The binder covers a patch of an NADPH-dependent FMN reductase-like domain-containing protein from Alphaproteobacteria where β-strands meet flanking helices. This surface mixes nonpolar side chains with small polar residues and several lysines.

Target sequence: MKNLLIISSTKNSNLELSKDIKKFFDNKEDVNCSIISLEQFDLPLYRPELEEEFKNQSHFPDDIEKVKDFLISSDALIWCSPEYNGGISPILTNVIAWISRATDDWRDGFKDKHSLVCSSSGGNGTNFVKGFTIQLSYLGSKVMDKSIIKTKKKDLEKLEFEGVLDQFYNIIN

Starting sequence of the 70-residue minibinder: SDDDGEAGLSPETRETYRNHIASSMEIFGFDPKDKELMKELLKAFRKVAKKKGVFAAFVKLQKMLRKKQQ

Predicted starting complex, target first:
Amino acid sequence: MKNLLIISSTKNSNLELSKDIKKFFDNKEDVNCSIISLEQFDLPLYRPELEEEFKNQSHFPDDIEKVKDFLISSDALIWCSPEYNGGISPILTNVIAWISRATDDWRDGFKDKHSLVCSSSGGNGTNFVKGFTIQLSYLGSKVMDKSIIKTKKKDLEKLEFEGVLDQFYNIIN
Amino acid sequence: SDDDGEAGLSPETRETYRNHIASSMEIFGFDPKDKELMKELLKAFRKVAKKKGVFAAFVKLQKMLRKKQQ
Repeated sequence: MKNLLIISSTKNSNLELSKDIKKFFDNKEDVNCSIISLEQFDLPLYRPELEEEFKNQSHFPDDIEKVKDFLISSDALIWCSPEYNGGISPILTNVIAWISRATDDWRDGFKDKHSLVCSSSGGNGTNFVKGFTIQLSYLGSKVMDKSIIKTKKKDLEKLEFEGVLDQFYNIIN
Repeated sequence: SDDDGEAGLSPETRETYRNHIASSMEIFGFDPKDKELMKELLKAFRKVAKKKGVFAAFVKLQKMLRKKQQ
């Protein structure tokens, strides 16, 4: 039984994409699939002095600990995020900053986990996928070389969408 | 009764998961303040969490919520 976590960085189209992905994996009896939406967590903007304050108090805020627990408990990850300004959304970089500092080893939430990067973007989406793949690979994730990108110009064909997900399913088993 | 399945969980742990269950309710378009839905989800959560762990319990809850969306 594999724990698959789908992480939606923002609401709206990426959360809808996340739900569509979960629908596919909910039909797989050997996969436990769950979604979190990062906008549902109250994560402060990362600052080194704030991290020091939390460590001096011997605890991180509950919402940082909750996201950490989801990531640590997961065997595989799917990330759904928009492309902002050709790059990675601020909420996504912020959660990575906190989680890498809240775990015993900075890579514990990411290392050796098969990961799929997805985007629902108004524009192209490919720069987000490239940039976030570099960051995840730096953290030790095994990022699949295919991605799912949904844009306003191109609706996803069901066969193409499910084909990528089926490949990911075969990788995580 | 509210006492079922809470004997093995601390009050702090139960409150932590209640907030996460409410977040799952909201993800799937339900009112996170719906007390009757929350009771139903907490009952299922405690049963599955005891047997298979917290991650599996959230998987179960989200399947239940998705079915209710129909």

Binder helix 1 lies against target Leu15, Lys19, Lys22, Gln40, Phe41, Lys66 and Phe70. Helix 3 crosses the target strands at Asn3, Leu5 and Asn32 to Ile35, and reaches Lys22, Asp26, Phe70 and Ser73 in the adjoining helices. All structures, and all gains, losses and neutral effects, are computational estimates rather than measurements. Each mutant is compared with the parent sequence, meaning the best design up to that point.

The Ile27Arg mutation, in binder helix 1, is predicted to destabilize the complex. Isoleucine rests against target Leu15, and its backbone forms a hydrogen bond with target Lys19. The mutant cannot be placed reliably on the target, but a positive side chain plausibly suits neither the nonpolar leucine nor the nearby lysine.

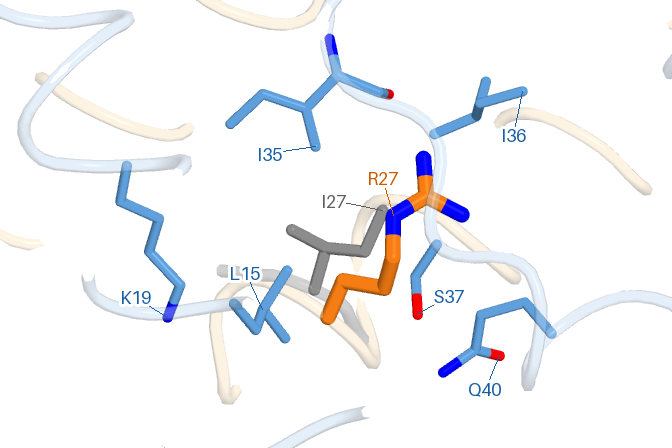
Ile27Arg overlaid on the parent pose, with the old side chain in gray, the new one in orange and target residues, including Leu15 and Lys19, in blue. Each close-up shows one of several predicted models, with close polar atoms joined by dashes; only those that persist from model to model count as bonds in the text.

The Ile27Tyr mutant ranks lower than the parent sequence. Its binding mode is uncertain, so the tyrosine's contacts are unknown. Tyrosine offers ample nonpolar surface without a charge, which suggests that size or shape also matters beside target Leu15.

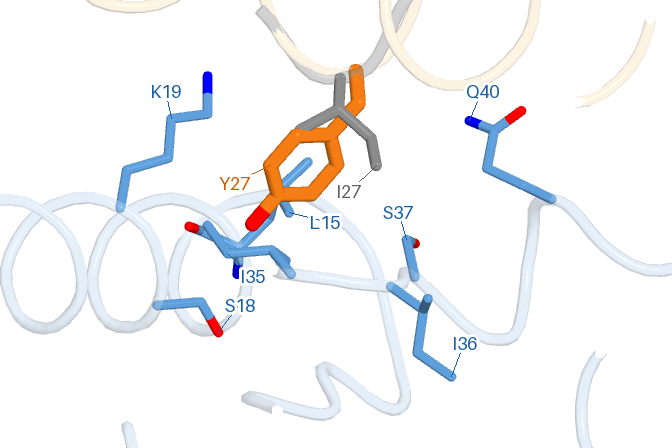
Ile27Tyr superposed on the parent pose, near target Leu15, Ser18 and Lys19.

With Ile27Lys, the design is expected to be a weaker binder. No dependable arrangement of the two chains emerges. Lysine, arginine and tyrosine are all longer and more polar than isoleucine, so a preference for a compact aliphatic residue would account for all three results. Binder Ile27 is retained.

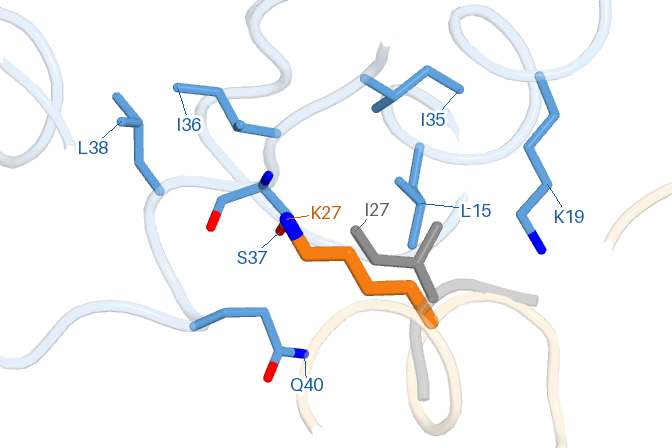
Ile27Lys placed on the parent pose, near target Leu15, Lys19 and Ser37.

Arg66Glu, in binder helix 3, is predicted to stabilize the complex. Arginine touches target Asp26 and forms a salt bridge with it, whereas glutamate pairs with target Lys22. The new carboxylate remains close to the like charge of Asp26, but this target helix also carries Lys19 and Lys23, and may on balance favor an acidic partner. The mutation enters the parent sequence.

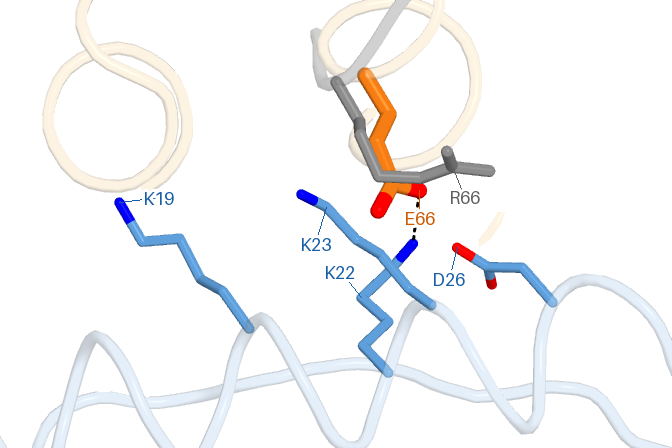
Arg66Glu beside target Lys19, Lys22, Lys23 and Asp26.

Lys39Asp, in binder helix 2, leaves the ranking essentially unchanged. Neither side chain makes a persistent contact with the target, which probably explains why the charge reversal is tolerated. Elsewhere, binder Ile27 trades its packing against target Lys19 for a contact with Ser37. The mutation is not carried forward.

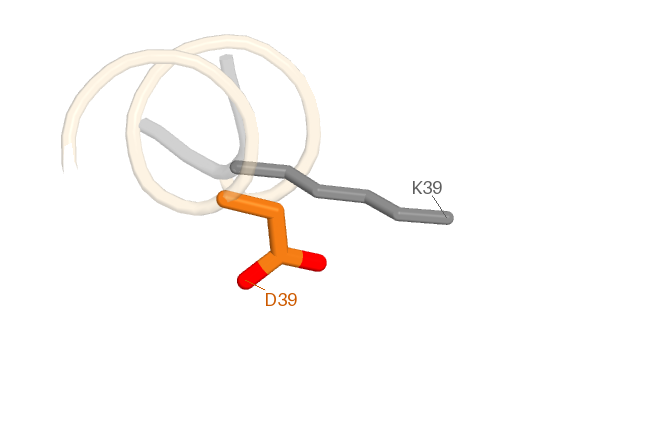
Lys39Asp, with no target residue near enough to be drawn.

The Lys63Tyr mutant, altered in helix 3, ranks lower. In the parent sequence, this lysine only grazes target Lys22 and Asp26, and tyrosine keeps just a marginal contact with Lys22. Binder Tyr17 also loses a contact with target Lys66, while binder Ile27 shifts from target Lys19 to Ser37. Removing a positive charge near target Asp26 and binder Glu66 may contribute, but the contacts give no clear explanation. Lysine is kept.

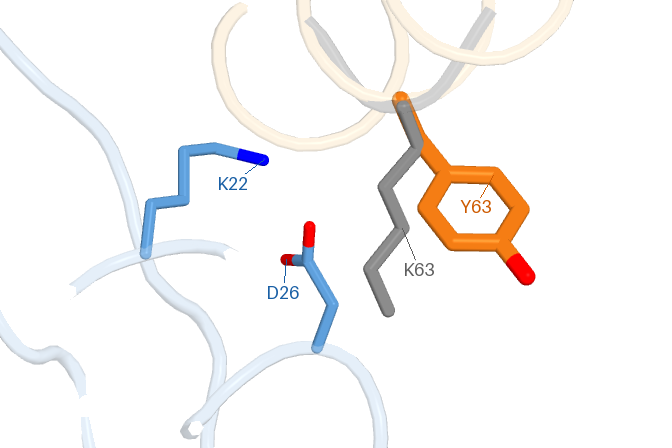
Lys63Tyr with target Lys22 and Asp26.

Phe28Gly, in helix 1, is predicted to destabilize the complex severely. The parent's ring lies against target Lys19 and Lys22, whose long methylene chains and terminal charges can both interact well with an aromatic face. Glycine removes that surface and tends to loosen helices. Either effect could explain why the mutant has no well-defined position on the target.

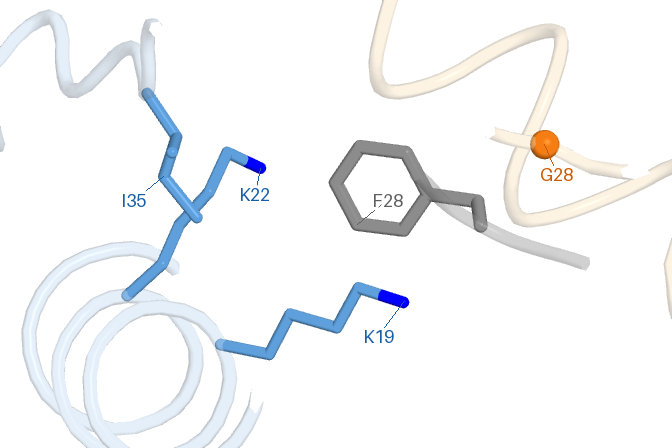
Phe28Gly with target Lys19, Lys22 and Ile35.

Gln62Tyr, in helix 3, is expected to give a much weaker binder. Glutamine leans on target Lys22 and forms hydrogen bonds with Ser34 and the backbone of Ile35. The mutant's placement is unresolved. A rigid, bulky phenol probably cannot reproduce the geometry by which the slender amide meets the target strand, and Gln62 stays in the binder.

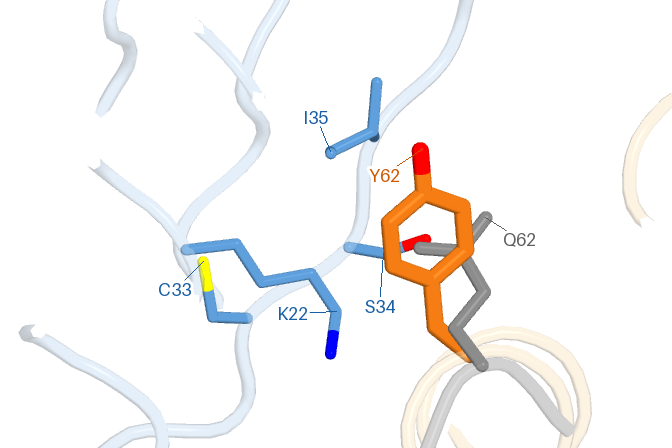
Gln62Tyr overlaid on the parent pose, with target Lys22, Cys33, Ser34 and Ile35.

The Phe28Val mutant ranks far lower than the parent sequence. The prediction again fails to settle on a binding mode. Valine is nonpolar but short and β-branched, and may be unable to span target Lys19 and Lys22 as the ring does. Hydrophobic character alone appears insufficient here.

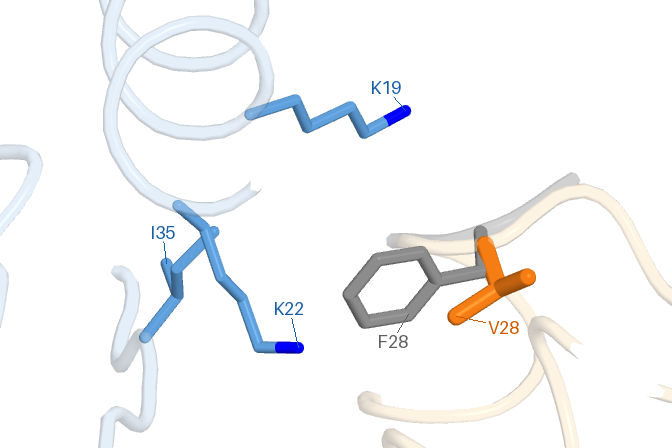
Phe28Val beside target Lys19, Lys22 and Ile35.

Phe55His, in helix 3, is predicted to destabilize the complex greatly. Phenylalanine occupies a site lined by target Asn3, Leu5, Asn32, Ser34, Phe70 and Ser73, between the strands and a helix. No trustworthy contacts can be assigned to histidine. Its smaller, more polar ring is presumably a poor partner for Leu5 and Phe70.

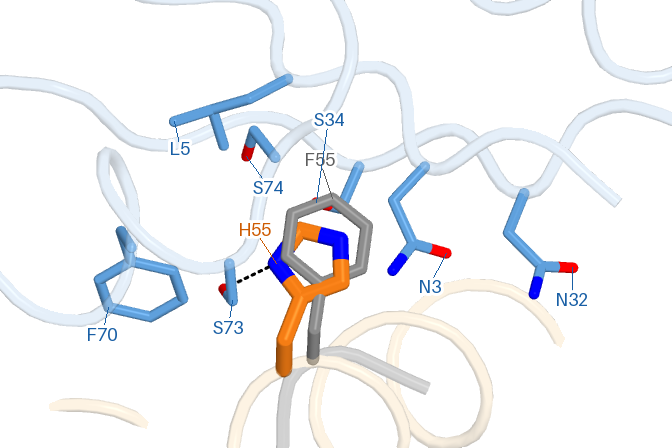
Phe55His among target Asn3, Leu5, Asn32, Ser34, Phe70 and Ser73.

The Phe28Tyr mutant is expected to be a weaker binder. Tyrosine only brushes target Lys19, Lys22 and Ile35, whereas phenylalanine packs against both lysines. The penalty is milder than for glycine or valine, suggesting that the ring preserves part of the interaction while the hydroxyl disturbs its seating. The parent sequence keeps Phe28.

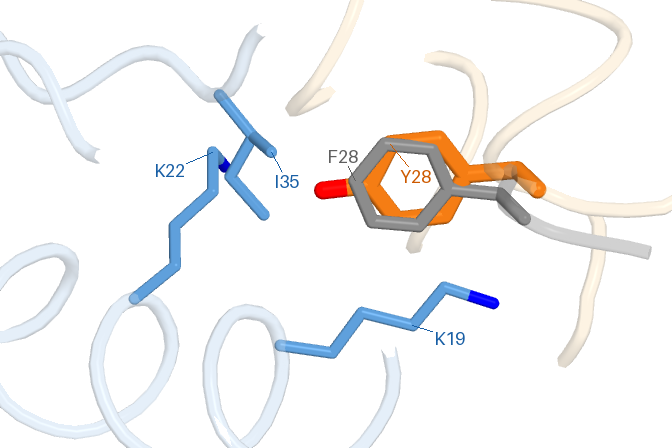
Phe28Tyr near target Lys19, Lys22 and Ile35.

With Phe55Tyr, the design ranks far lower. Although only a hydroxyl is added, the binder can no longer be positioned with confidence. The site around target Leu5 and Phe70 may lack the room or a hydrogen-bonding partner for that group. Together with the histidine result, this points to a preference for a wholly nonpolar ring, and binder Phe55 is retained.

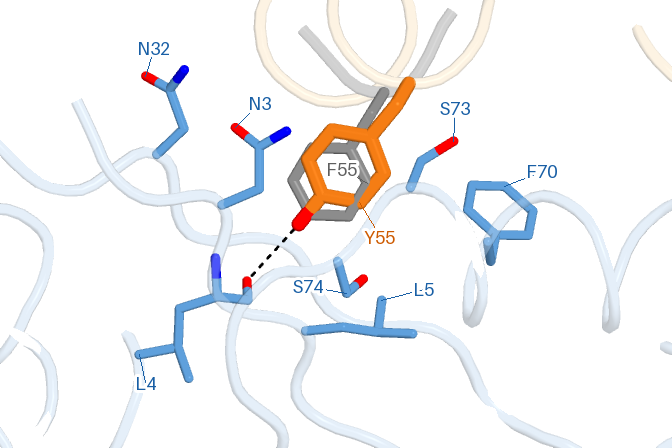
Phe55Tyr among target Asn3, Leu5, Asn32, Phe70 and Ser73.

Phe58Gln, in helix 3, is predicted to stabilize the complex substantially. Phenylalanine contacts only target Phe70. Glutamine keeps that contact, adds one with target Ser34 and forms a hydrogen bond with the backbone of Ile35. The amide probably helps by satisfying a strand backbone group to which a phenyl ring offers no comparable partner.

Changes along binder helix 1 may also contribute. Relative to the parent sequence, His20 gains packing against target Phe70, Glu26 a hydrogen bond with target Gln40, and Ile27 a contact with target Ser37. Meanwhile, binder Thr16 and Tyr17 disengage from target Lys66, and His20 from target Phe41. The Phe58Gln/Arg66Glu mutant becomes the parent sequence.

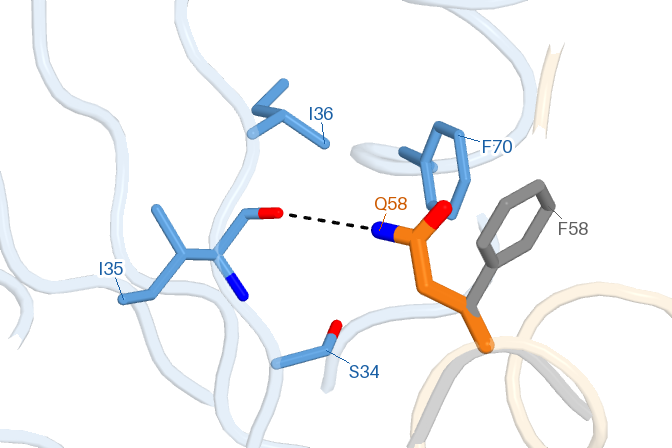
Phe58Gln with target Ser34, Ile35, Ile36 and Phe70.

The Ser23Asn mutant, altered in helix 1, ranks higher. In the parent sequence, serine engages target Gln40 through a backbone hydrogen bond alone. Asparagine preserves this bond and also packs against Gln40, so the gain may come from a somewhat larger polar side chain reaching a polar neighbor. The mutation is carried forward.

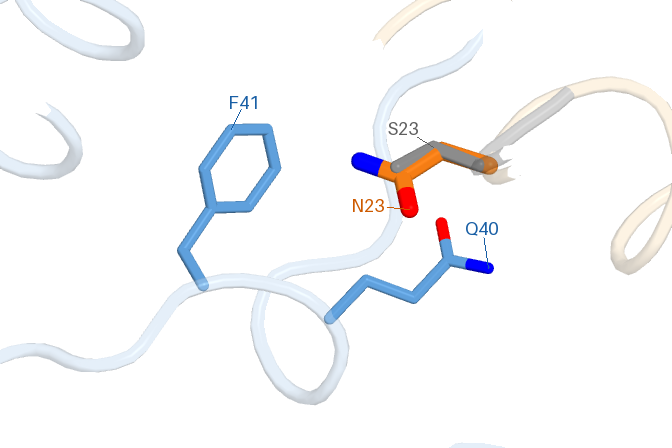
Ser23Asn beside target Gln40 and Phe41.

Asn19Glu, in helix 1, is predicted to be about neutral for the complex. Asparagine forms a hydrogen bond with target Lys66. Glutamate makes a salt bridge with the same lysine but also comes close to target Asp63, and the attraction and repulsion may roughly cancel. The binder keeps Asn19.

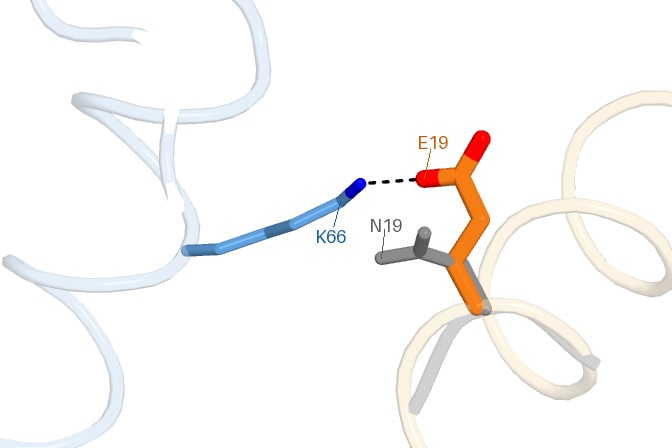
Asn19Glu with target Lys66.

The best design overall is Ser23Asn/Phe58Gln/Arg66Glu, which ranks far higher than the starting sequence and has a confidently predicted interface.

Final sequence: SDDDGEAGLSPETRETYRNHIANSMEIFGFDPKDKELMKELLKAFRKVAKKKGVFAAQVKLQKMLEKKQQ

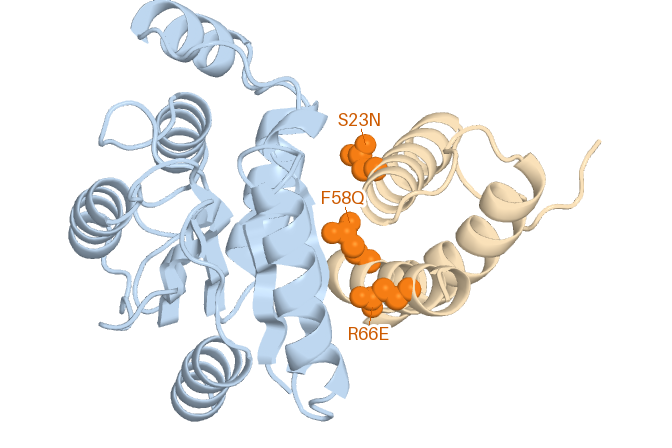
The whole final complex, with the target in pale blue, the binder in pale orange and the Ser23Asn/Phe58Gln/Arg66Glu side chains as orange spheres.

Against this target, the predictions favor three nonpolar anchors on the binder: Phe55 in the site around target Leu5 and Phe70, Phe28 across target Lys19 and Lys22, and a compact Ile27 beside target Leu15. Along the target strand they favor amides, with binder Gln58 and Gln62 both hydrogen-bonded to the backbone of target Ile35. At the margins, asparagine is preferred to serine at binder position 23, next to target Gln40, and glutamate to arginine at position 66, within reach of target Lys22.

The predictions argue against long cationic residues or tyrosine at binder position 27, small residues or an added hydroxyl at 28, polar rings at 55, phenylalanine at 58, and tyrosine at 62 or 63. An acidic residue at 19 or 39 brings no computed benefit. Aromatic bulk is thus favored at particular sites, while the accessible strand backbone appears better served by side chains that can form hydrogen bonds with it.